# Designing an antibody Fv against the bacterial phosphocarrier protein HPr

Target sequence: MVSRIIEITNKSGLHVRPAARLSKAAEHCSSKVEIVYEGTVINAKSLLNIVSKAIAKGTEVELRCTGTNEEEDLEYMAEAFQNLE

Starting heavy (H:) and light (L:) variable domains, each numbered sequentially: VH: DVQLQESGPSLVKPSQTLSLTCSVTGDSLSDFIWSWIRKFPGNRLEYMGYVFTDENIDYNPSLKSRISITRDTSKNQYYLDLNSVTTEDTATYYCANNLFQYWGQGTLVTVSA VL: DIVLTQSPATLSVTPGNSVSLSCRASQSADDFLHWYQQKSHESPRLLIKYVDELASGIPSRFRGRGRGTRFRLSINSVETEDFGMYFCQQLYDDLITFGGGTKLEIK

The predicted pose of the binder on its target:
């Protein structure tokens, strides 16, 4: 398992459209992809799981990847977070 | 607030396609994901799938080979097509928003010869 | 798939008394568990979201608790309008599932 702290910088936070982009990116990963927010573990492959917590701009979350390709998947997902609008 | 209304036939013959419409009034950004759920005669609830965009659709794996969920945003309508129905598809069908806060009234569909 | 098992199947109660309903998950749903009420001839109504957050317009006599695999819904001082079916639902897994329900009926 590898992880990284990510600050949510896009204007709208993790509402439906950014969440849809993240869940699609996570589906491309072979790793288990989780977003940890305030002690809650969010399944990043689930659009509904991501939107459920209404995570706002300026929030820090922990991005976790677990699996054979966890280091590559962590970088891929971290880039996906940076490219959110 | 959002209001949802299911419509379609109440009786469908086996092997035909069950087709239902969900009409939506009201509006909010959180209501862009629309789900279908059905309740069988024994009170068992089953999630069927959702649509967000044409590229973001999810189906219950048990239904994946015969279900289609589509939308017409110009009419604020969302559609369910279930192919090759059997009597086991007899249920009350509901549409709901993305976090299941708002549900339609439900429509009973009976599959019978 | 996460299977949700609700117990008891039926619970008889005199109005004014308190009850507790159980929902058990076959694997962790973390805090992604909701409770719904469904009265005869009505649609399901969201009561509690994320284990313990009351939905809009729901009276404070409803309370949820739990995390992971074990969840409970409590109703303090049951009122006559509370009789009906109660369902738990998880949305942690890719496949959303519901419990089999608990019927709350007048004793």
């Amino acid at each position: 398992m590898v992880s990284r702290i990510i600050e949510i910088t896009n204007k709208s936070g993790l509402h439906v459209r950014p969440a849809a982009r993240l869940s699609k990116a996570a589906e491309h990963c072979s790793s288990k992809v989780e977003i940890v927010y305030e002690g809650t573990v969010i399944n990043a492959k689930s659009l509904l799981n991501i939107v459920s917590k209404a995570i706002a701009k300026g929030t820090e979350v922990e991005l976790r990847c677990t699996g054979t390709n966890e280091e590559e998947d962590l970088e891929y997902m971290a880039e996906a977070f940076q490219n959110l609008e | 607030d959002v209001q949802l209304q299911e419509s379609g036939p109440s009786l469908v013959k086996p092997s035909q396609t069950l087709s239902l419409t969900c009409s939506v009034t009201g509006d909010s950004l959180s209501d862009f994901i629309w789900s279908w759920i059905r309740k069988f005669p024994g009170n068992r609830l089953e999630y069927m799938g959702y649509v967000f965009t044409d590229e973001n659709i999810d189906y219950n794996p048990s239904l994946k080979s015969r279900i289609s969920i589509t939308r017409d945003t110009s009419k604020n309508q969302y559609y369910l097509d279930l192919n090759s129905v059997t009597t086991e598809d007899t249920a009350t069908y509901y549409c709901a928003n993305n976090l299941f806060q708002y549900w339609g009234q439900g429509t009973l569909v009976t599959v019978s010869a | 798939d996460i299977v949700l098992t609700q117990s008891p199947a039926t619970l008889s109660v005199t109005p004014g008394n308190s009850v507790s309903l159980s929902c058990r998950a076959s694997q962790s749903a973390d805090d992604f568990l909701h409770w719904y009420q469904q009265k005869s001839h009505e649609s399901p109504r969201l009561l509690i979201k994320y284990v313990d957050e009351l939905a809009s317009g729901i009276p404070s006599r409803f309370r949820g608790r739990g995390r992971g695999t074990r969840f409970r819904l409590s109703i303090n001082s049951v009122e006559t309008e509370d009789f009906g079916m109660y369902f738990c639902q998880q949305l942690y897994d890719d496949l959303i599932t519901f419990g089999g329900g608990t019927k709350l009926e007048i004793k």

Every structure here is computed, and every outcome is a model's prediction of binding from the interface, not a measurement.

## L:D31N/L:F32W/L:L91F

In CDR-L1, L:Asp31 hydrogen-bonds to the target's Thr40 and forms a salt bridge with Lys53, while L:Phe32 lies against Thr40, Ile42, Asn49, Ser52 and Lys53. In CDR-L3, L:Leu91 touches the target's Leu48 and bonds through its backbone to Asn49.

With all three replaced, predicted binding is essentially unchanged. The tryptophan keeps the phenylalanine's contacts and adds a hydrogen bond to the backbone of the target's Val41, but L:Asn31 and L:Phe91 only graze the surface. Gains and losses may cancel, and the starting design stays.

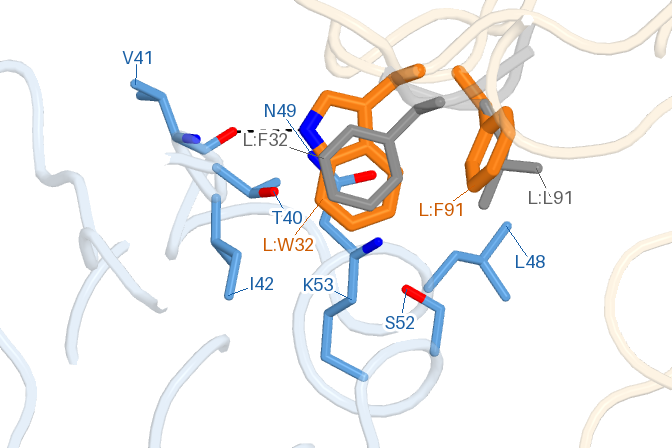
L:F32W and L:L91F beside the target's Thr40, Ile42, Leu48 and Asn49, with old side chains gray, new ones orange and target residues blue. Throughout, dashed lines are the polar contacts of just the one model drawn; the description keeps to bonds found in a majority of the models.

## L:D30S

L:Asp30, in CDR-L1, hydrogen-bonds to the backbone of the target's Val41. Serine here makes no real difference to the prediction and is not adopted. Its hydroxyl preserves the bond, suggesting that the site does not need a charge, although neighboring L:Asp31 loses its salt bridge.

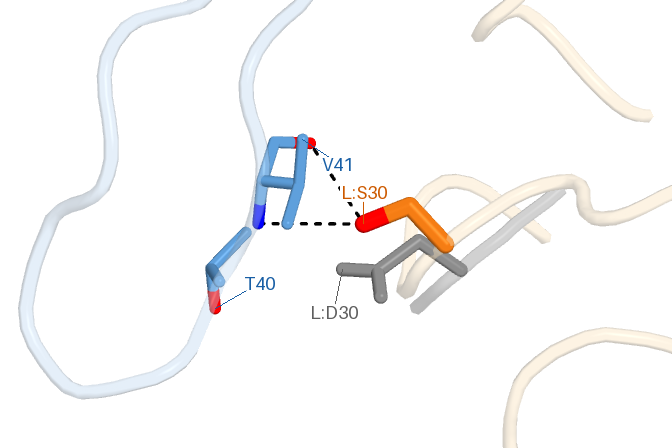
L:D30S with the target's Thr40 and Val41.

## H:E55G

H:Glu55 sits in CDR-H2, where its backbone hydrogen-bonds to the target's Lys24. The glycine variant is far less likely to bind, by the model, and cannot be placed reliably on the target. Glycine could still offer that backbone bond, so the cause may be a floppier loop or the loss of negative charge near the lysine.

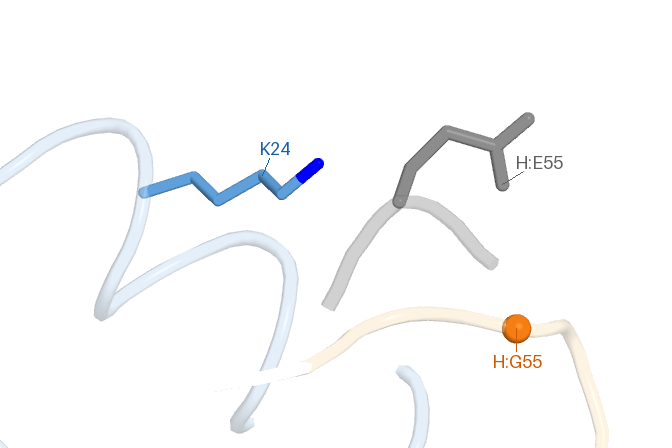
H:E55G, overlaid on the earlier design's pose, with the target's Lys24.

## L:D30L

Leucine now replaces L:Asp30, the partner of the target's Val41 backbone. This is predicted to weaken binding, and the variant's position on the target is uncertain. Unlike aspartate or serine, a leucine side chain cannot hydrogen-bond, which plausibly explains the difference.

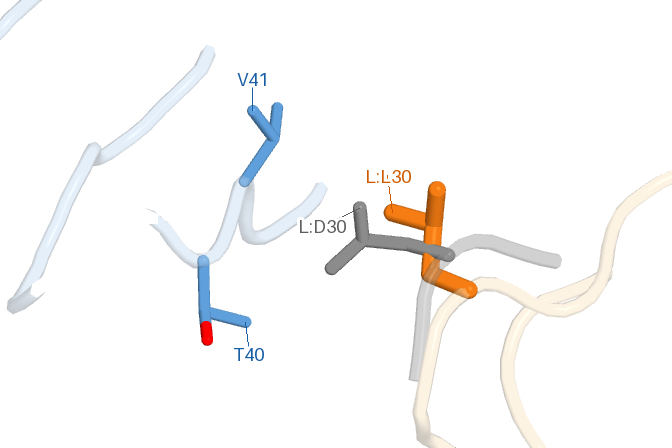
L:D30L with the target's Thr40 and Val41.

## H:Y50T/L:F32L/L:Y92H

H:Tyr50 of CDR-H2 rests on the target's Leu47 and Leu48, and L:Phe32 spans the patch around Ile42 and Asn49. L:Tyr92 of CDR-L3 contacts the target's Ile42 and Asn43, also bonding to the latter through its backbone.

The combination is a predicted loss, with no dependable model of the complex. Each replacement is smaller than the original, so reduced packing is a reasonable guess, but no single mutation can be blamed.

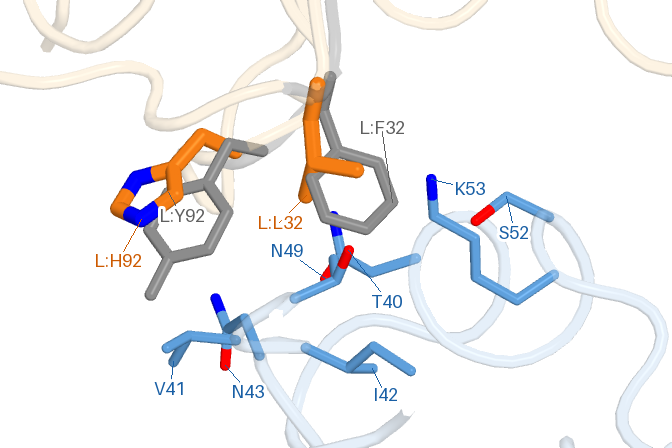
L:F32L and L:Y92H, overlaid on the earlier design's pose, near the target's Thr40, Ile42, Asn43 and Asn49.

## H:Y50L

Here H:Tyr50, which covers the target's Leu47 and Leu48, is changed alone. The calculation strongly disfavors leucine and settles on no clear binding arrangement. Hydrophobic character alone appears insufficient: the tyrosine's flat ring, reach or hydroxyl may be needed.

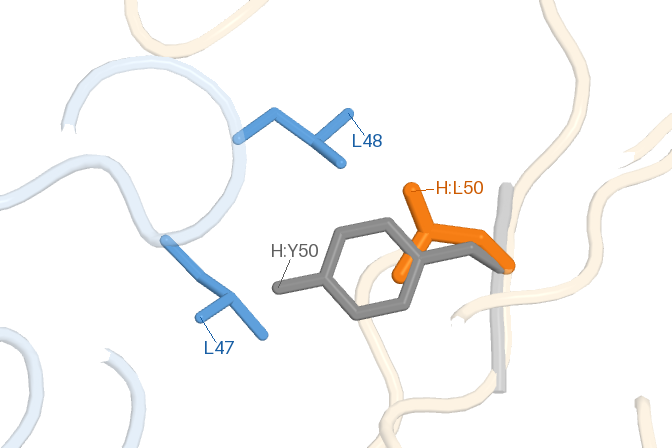
H:Y50L, overlaid on the earlier design's pose, with the target's Leu47 and Leu48.

## H:Y50F/H:F52H/L:F32Y

This variant alters H:Tyr50, on the target's leucine pair, and L:Phe32, on the patch around Ile42. It also changes H:Phe52 of CDR-H2, which lies against the target's helical residues Val16, Arg17 and Ala20.

Predicted binding is sharply reduced, and no trustworthy pose emerges. Keeping a ring at every position is apparently not enough. The missing hydroxyl at H:50 or the more polar ring at H:52 could matter, but this variant cannot separate the three effects.

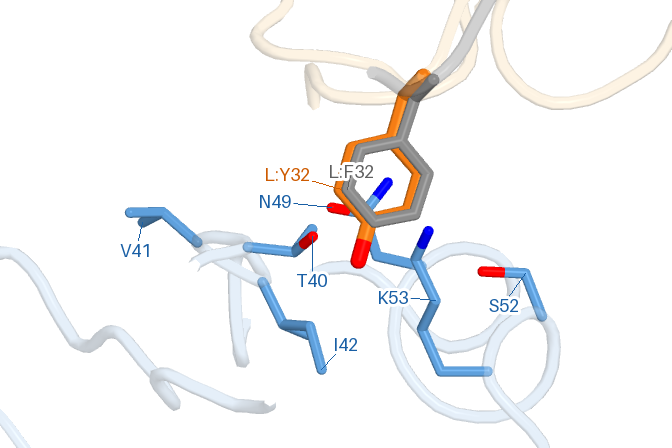
L:F32Y among the target's Thr40, Ile42, Asn49, Ser52 and Lys53.

## H:T53S

H:Thr53 is in CDR-H2 but makes no lasting contact with the target. Serine leaves predicted binding about where it was. It makes no lasting contact either, so the lost methyl group probably matters little, and the starting design remains the best so far.

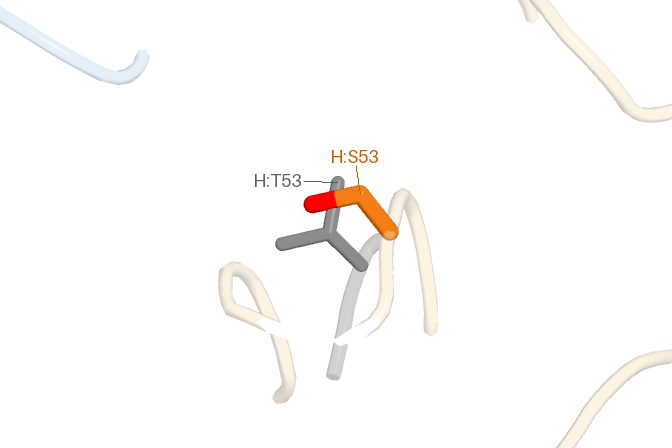
H:T53S, with no target residue close enough to be drawn.

## H:N56Y/L:D30S/L:L91I

H:Asn56 of CDR-H2 only brushes the target's Ala20 and Lys24. L:Asp30 bonds to the backbone of the target's Val41, and L:Leu91 touches Leu48 while its backbone bonds to Asn49.

Together these mutations give a predicted gain, and all three are carried forward. H:Tyr56 now packs against the target's Ala20 and Lys24, where a ring can cover the alanine methyl and the lysine's hydrocarbon stem. L:Ser30 keeps its bond and presses on Val41, while L:Ile91 retains the Asn49 bond but loses the Leu48 contact. The tyrosine is an appealing explanation, since L:D30S alone was neutral, but it is never tested by itself.

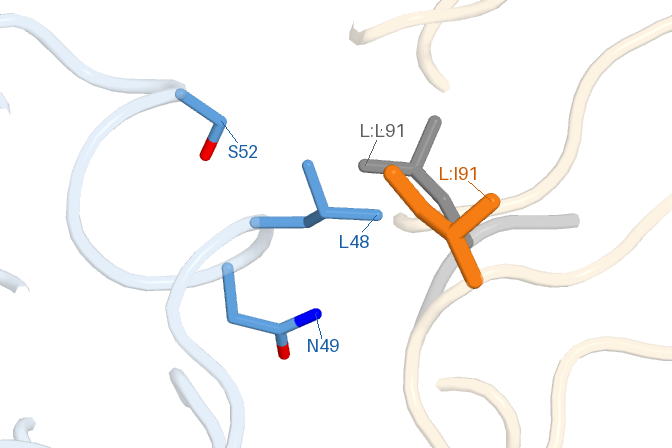
L:L91I with the target's Leu48, Asn49 and Ser52.

## L:Y50Q

In the best design so far, L:Tyr50 of CDR-L2 leans on the target's Ser52. Glutamine is predicted to strengthen binding and is kept. It hydrogen-bonds to the target's Ser52 backbone and to Lys53, and also lies along that lysine. A flexible amide that can both donate and accept hydrogen bonds seems to suit this polar stretch of helix better than a rigid ring.

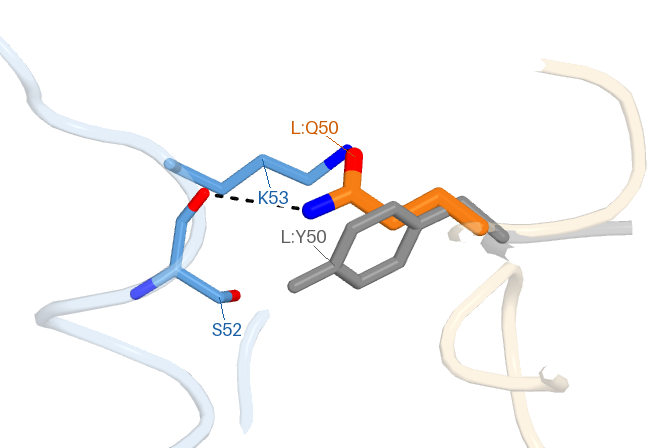
L:Y50Q with the target's Ser52 and Lys53.

## H:N98G

H:Asn98, in CDR-H3, has no steady contact with the target. With glycine, the design is more likely to bind, by the model, and becomes the best so far. H:Gly98 barely reaches the target's Leu48, so direct contacts do not explain the gain. Removing the side chain may help neighboring H:Leu99 and H:Phe100 settle against that leucine.

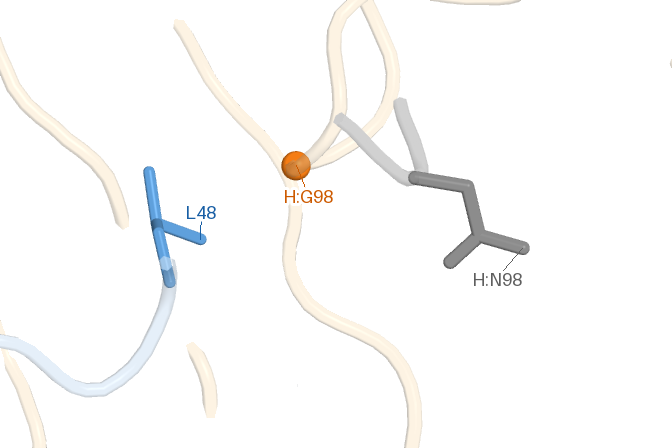
H:N98G with the target's Leu48.

## L:A29V

L:Ala29 in CDR-L1 does not consistently touch the target. The calculation shows no clear preference for valine, so alanine stays. L:Val29 gains no contact, while H:Phe100 slips off the target's Leu48 and L:Tyr92 off Val41, apparently at little cost.

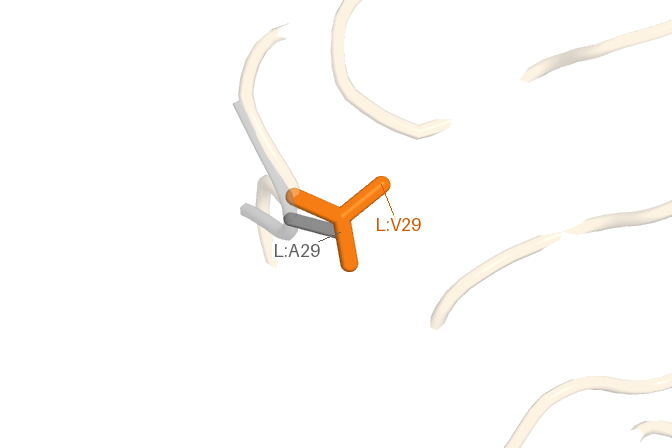
L:A29V, with no target residue near enough to be shown.

## H:F52P

H:Phe52 covers the target's Val16, Arg17 and Ala20. Proline brings a large predicted loss. It touches the target's Leu47 instead, and H:Tyr56 trades its Lys24 contact for Leu47. Proline probably both leaves the helix surface uncovered and distorts CDR-H2 with its constrained backbone.

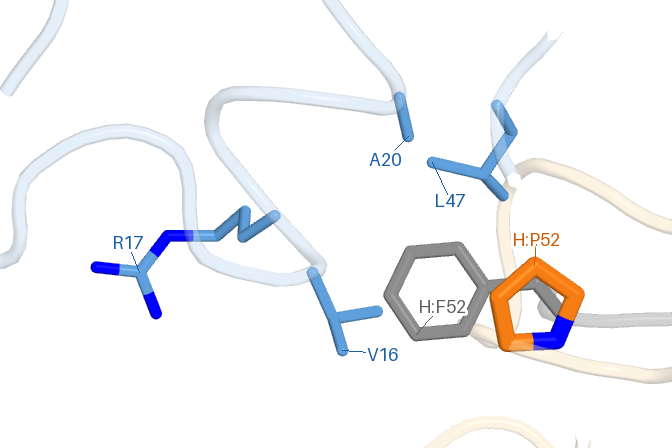
H:F52P with the target's Val16, Arg17, Ala20 and Leu47.

## L:S30I

L:Ser30 holds the hydrogen bond to the target's Val41 backbone. Isoleucine reduces predicted binding. It only skims the target's Thr40 and Val41, and L:Tyr92 loses its contact with Val41 and its backbone bond to Asn43. As with leucine earlier, a bulky nonpolar group seems poorly matched to an exposed strand backbone.

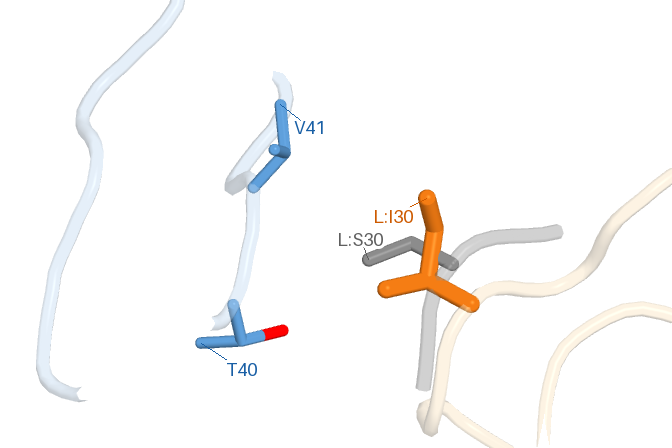
L:S30I with the target's Thr40 and Val41.

## L:F32Y

L:Phe32 now contacts the target's Thr40, Ile42, Asn49 and Lys53. Tyrosine, tried alone this time, leaves predicted binding much the same and is not carried forward. It preserves the packing and adds a hydrogen bond to the target's Asn49 backbone, but L:Gln50 loses its bond to Ser52, perhaps offsetting the addition. This tolerance points to the heavy-chain mutations as the problem in H:Y50F/H:F52H/L:F32Y, although the background has since changed.

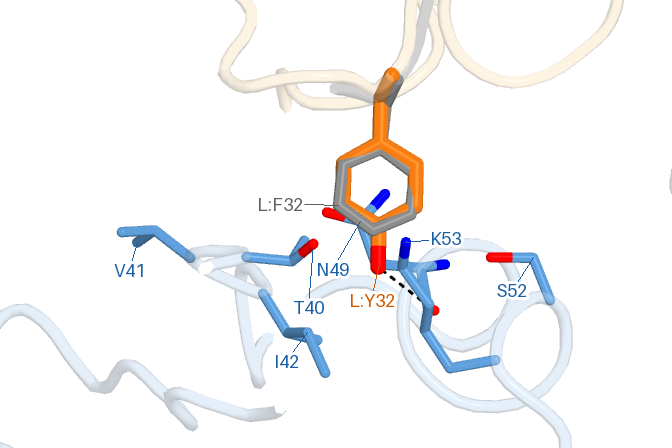
L:F32Y with the target's Thr40, Ile42, Asn49, Ser52 and Lys53.

## H:F52S

Serine replaces the H:Phe52 ring that sits on the target's Val16, Arg17 and Ala20. The calculation disfavors it, though less severely than proline. H:Ser52 makes no stable contact, and new contacts from H:Tyr56 to the target's Glu27 and Leu47 do not compensate. Since serine lacks proline's backbone constraint, the ring's packing itself appears to matter.

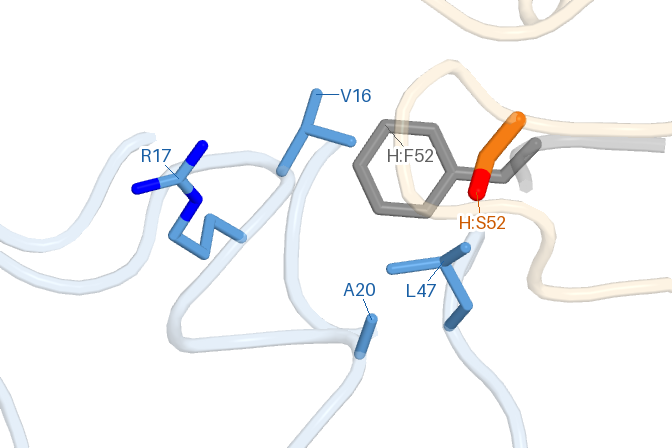
H:F52S with the target's Val16, Arg17, Ala20 and Leu47.

## H:F52N/L:S30E/L:D31P

Before mutation, H:Phe52 packs on the helix bearing the target's Val16, L:Ser30 bonds to the Val41 backbone, and L:Asp31 both touches and hydrogen-bonds to Thr40.

This variant is predicted to weaken binding greatly. H:Asn52 scarcely reaches the target's Val16, L:Glu30 finds no steady partner, and L:Pro31 touches Thr40 without a hydrogen bond. L:Asp94 of CDR-L3 also loses its bond to the target's Asn43. Contacts erode on both chains, so the loss cannot be assigned to one mutation.

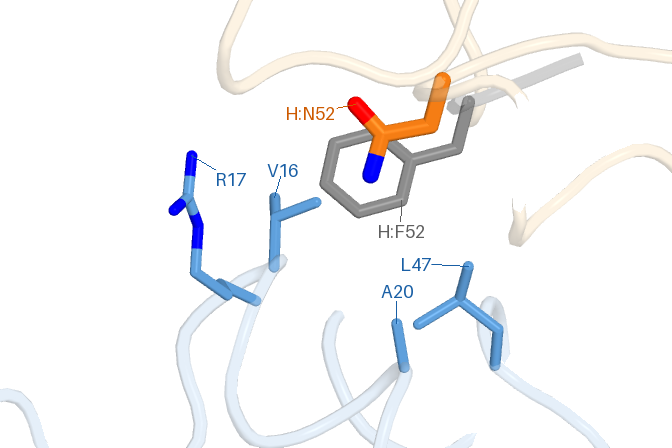
H:F52N with the target's Val16, Arg17, Ala20 and Leu47.

## The resulting design

The best design overall carries H:N56Y/H:N98G/L:D30S/L:Y50Q/L:L91I. By the model, it is far more likely to bind than the starting design, and its interface is predicted with confidence.

Final sequence: VH: DVQLQESGPSLVKPSQTLSLTCSVTGDSLSDFIWSWIRKFPGNRLEYMGYVFTDEYIDYNPSLKSRISITRDTSKNQYYLDLNSVTTEDTATYYCANGLFQYWGQGTLVTVSA VL: DIVLTQSPATLSVTPGNSVSLSCRASQSASDFLHWYQQKSHESPRLLIKQVDELASGIPSRFRGRGRGTRFRLSINSVETEDFGMYFCQQIYDDLITFGGGTKLEIK

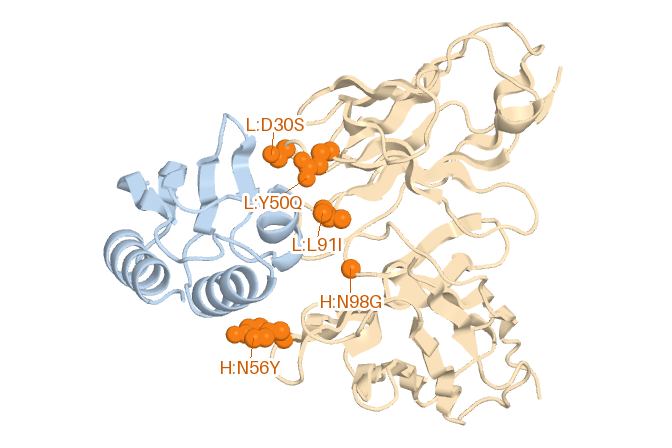
The whole final complex, with the target pale blue, the binder pale orange and side chains that differ from the start as orange spheres.

## What HPr wants from a binder

The predictions favor nonpolar cover for the target's Leu47 and Leu48. H:Ile33 and H:Tyr50 meet both, while H:Leu99, H:Phe100 and L:Ile91 gather around Leu48. Tyrosine is preferred to leucine at H:50, and glycine to asparagine at H:98.

On the helix running through the target's Val16 to Lys24, they favor aromatic packing: phenylalanine at H:52 and, with less direct evidence, tyrosine at H:56. H:Asp31 adds a salt bridge to the target's Arg17, though it was never varied.

Along the target's strand from Thr40 to Asn43, the favored design uses short polar side chains: serine or aspartate at L:30, with L:Asp31 and L:Asp94 supplying further hydrogen bonds. Rings at L:32 and L:92 provide packing, and phenylalanine and tyrosine serve about equally at L:32. Beside the target's Ser52 and Lys53, glutamine is favored over tyrosine at L:50.

The calculations argue against bulky nonpolar residues at L:30, glycine at H:55, and giving up the aromatic rings at H:50 or H:52.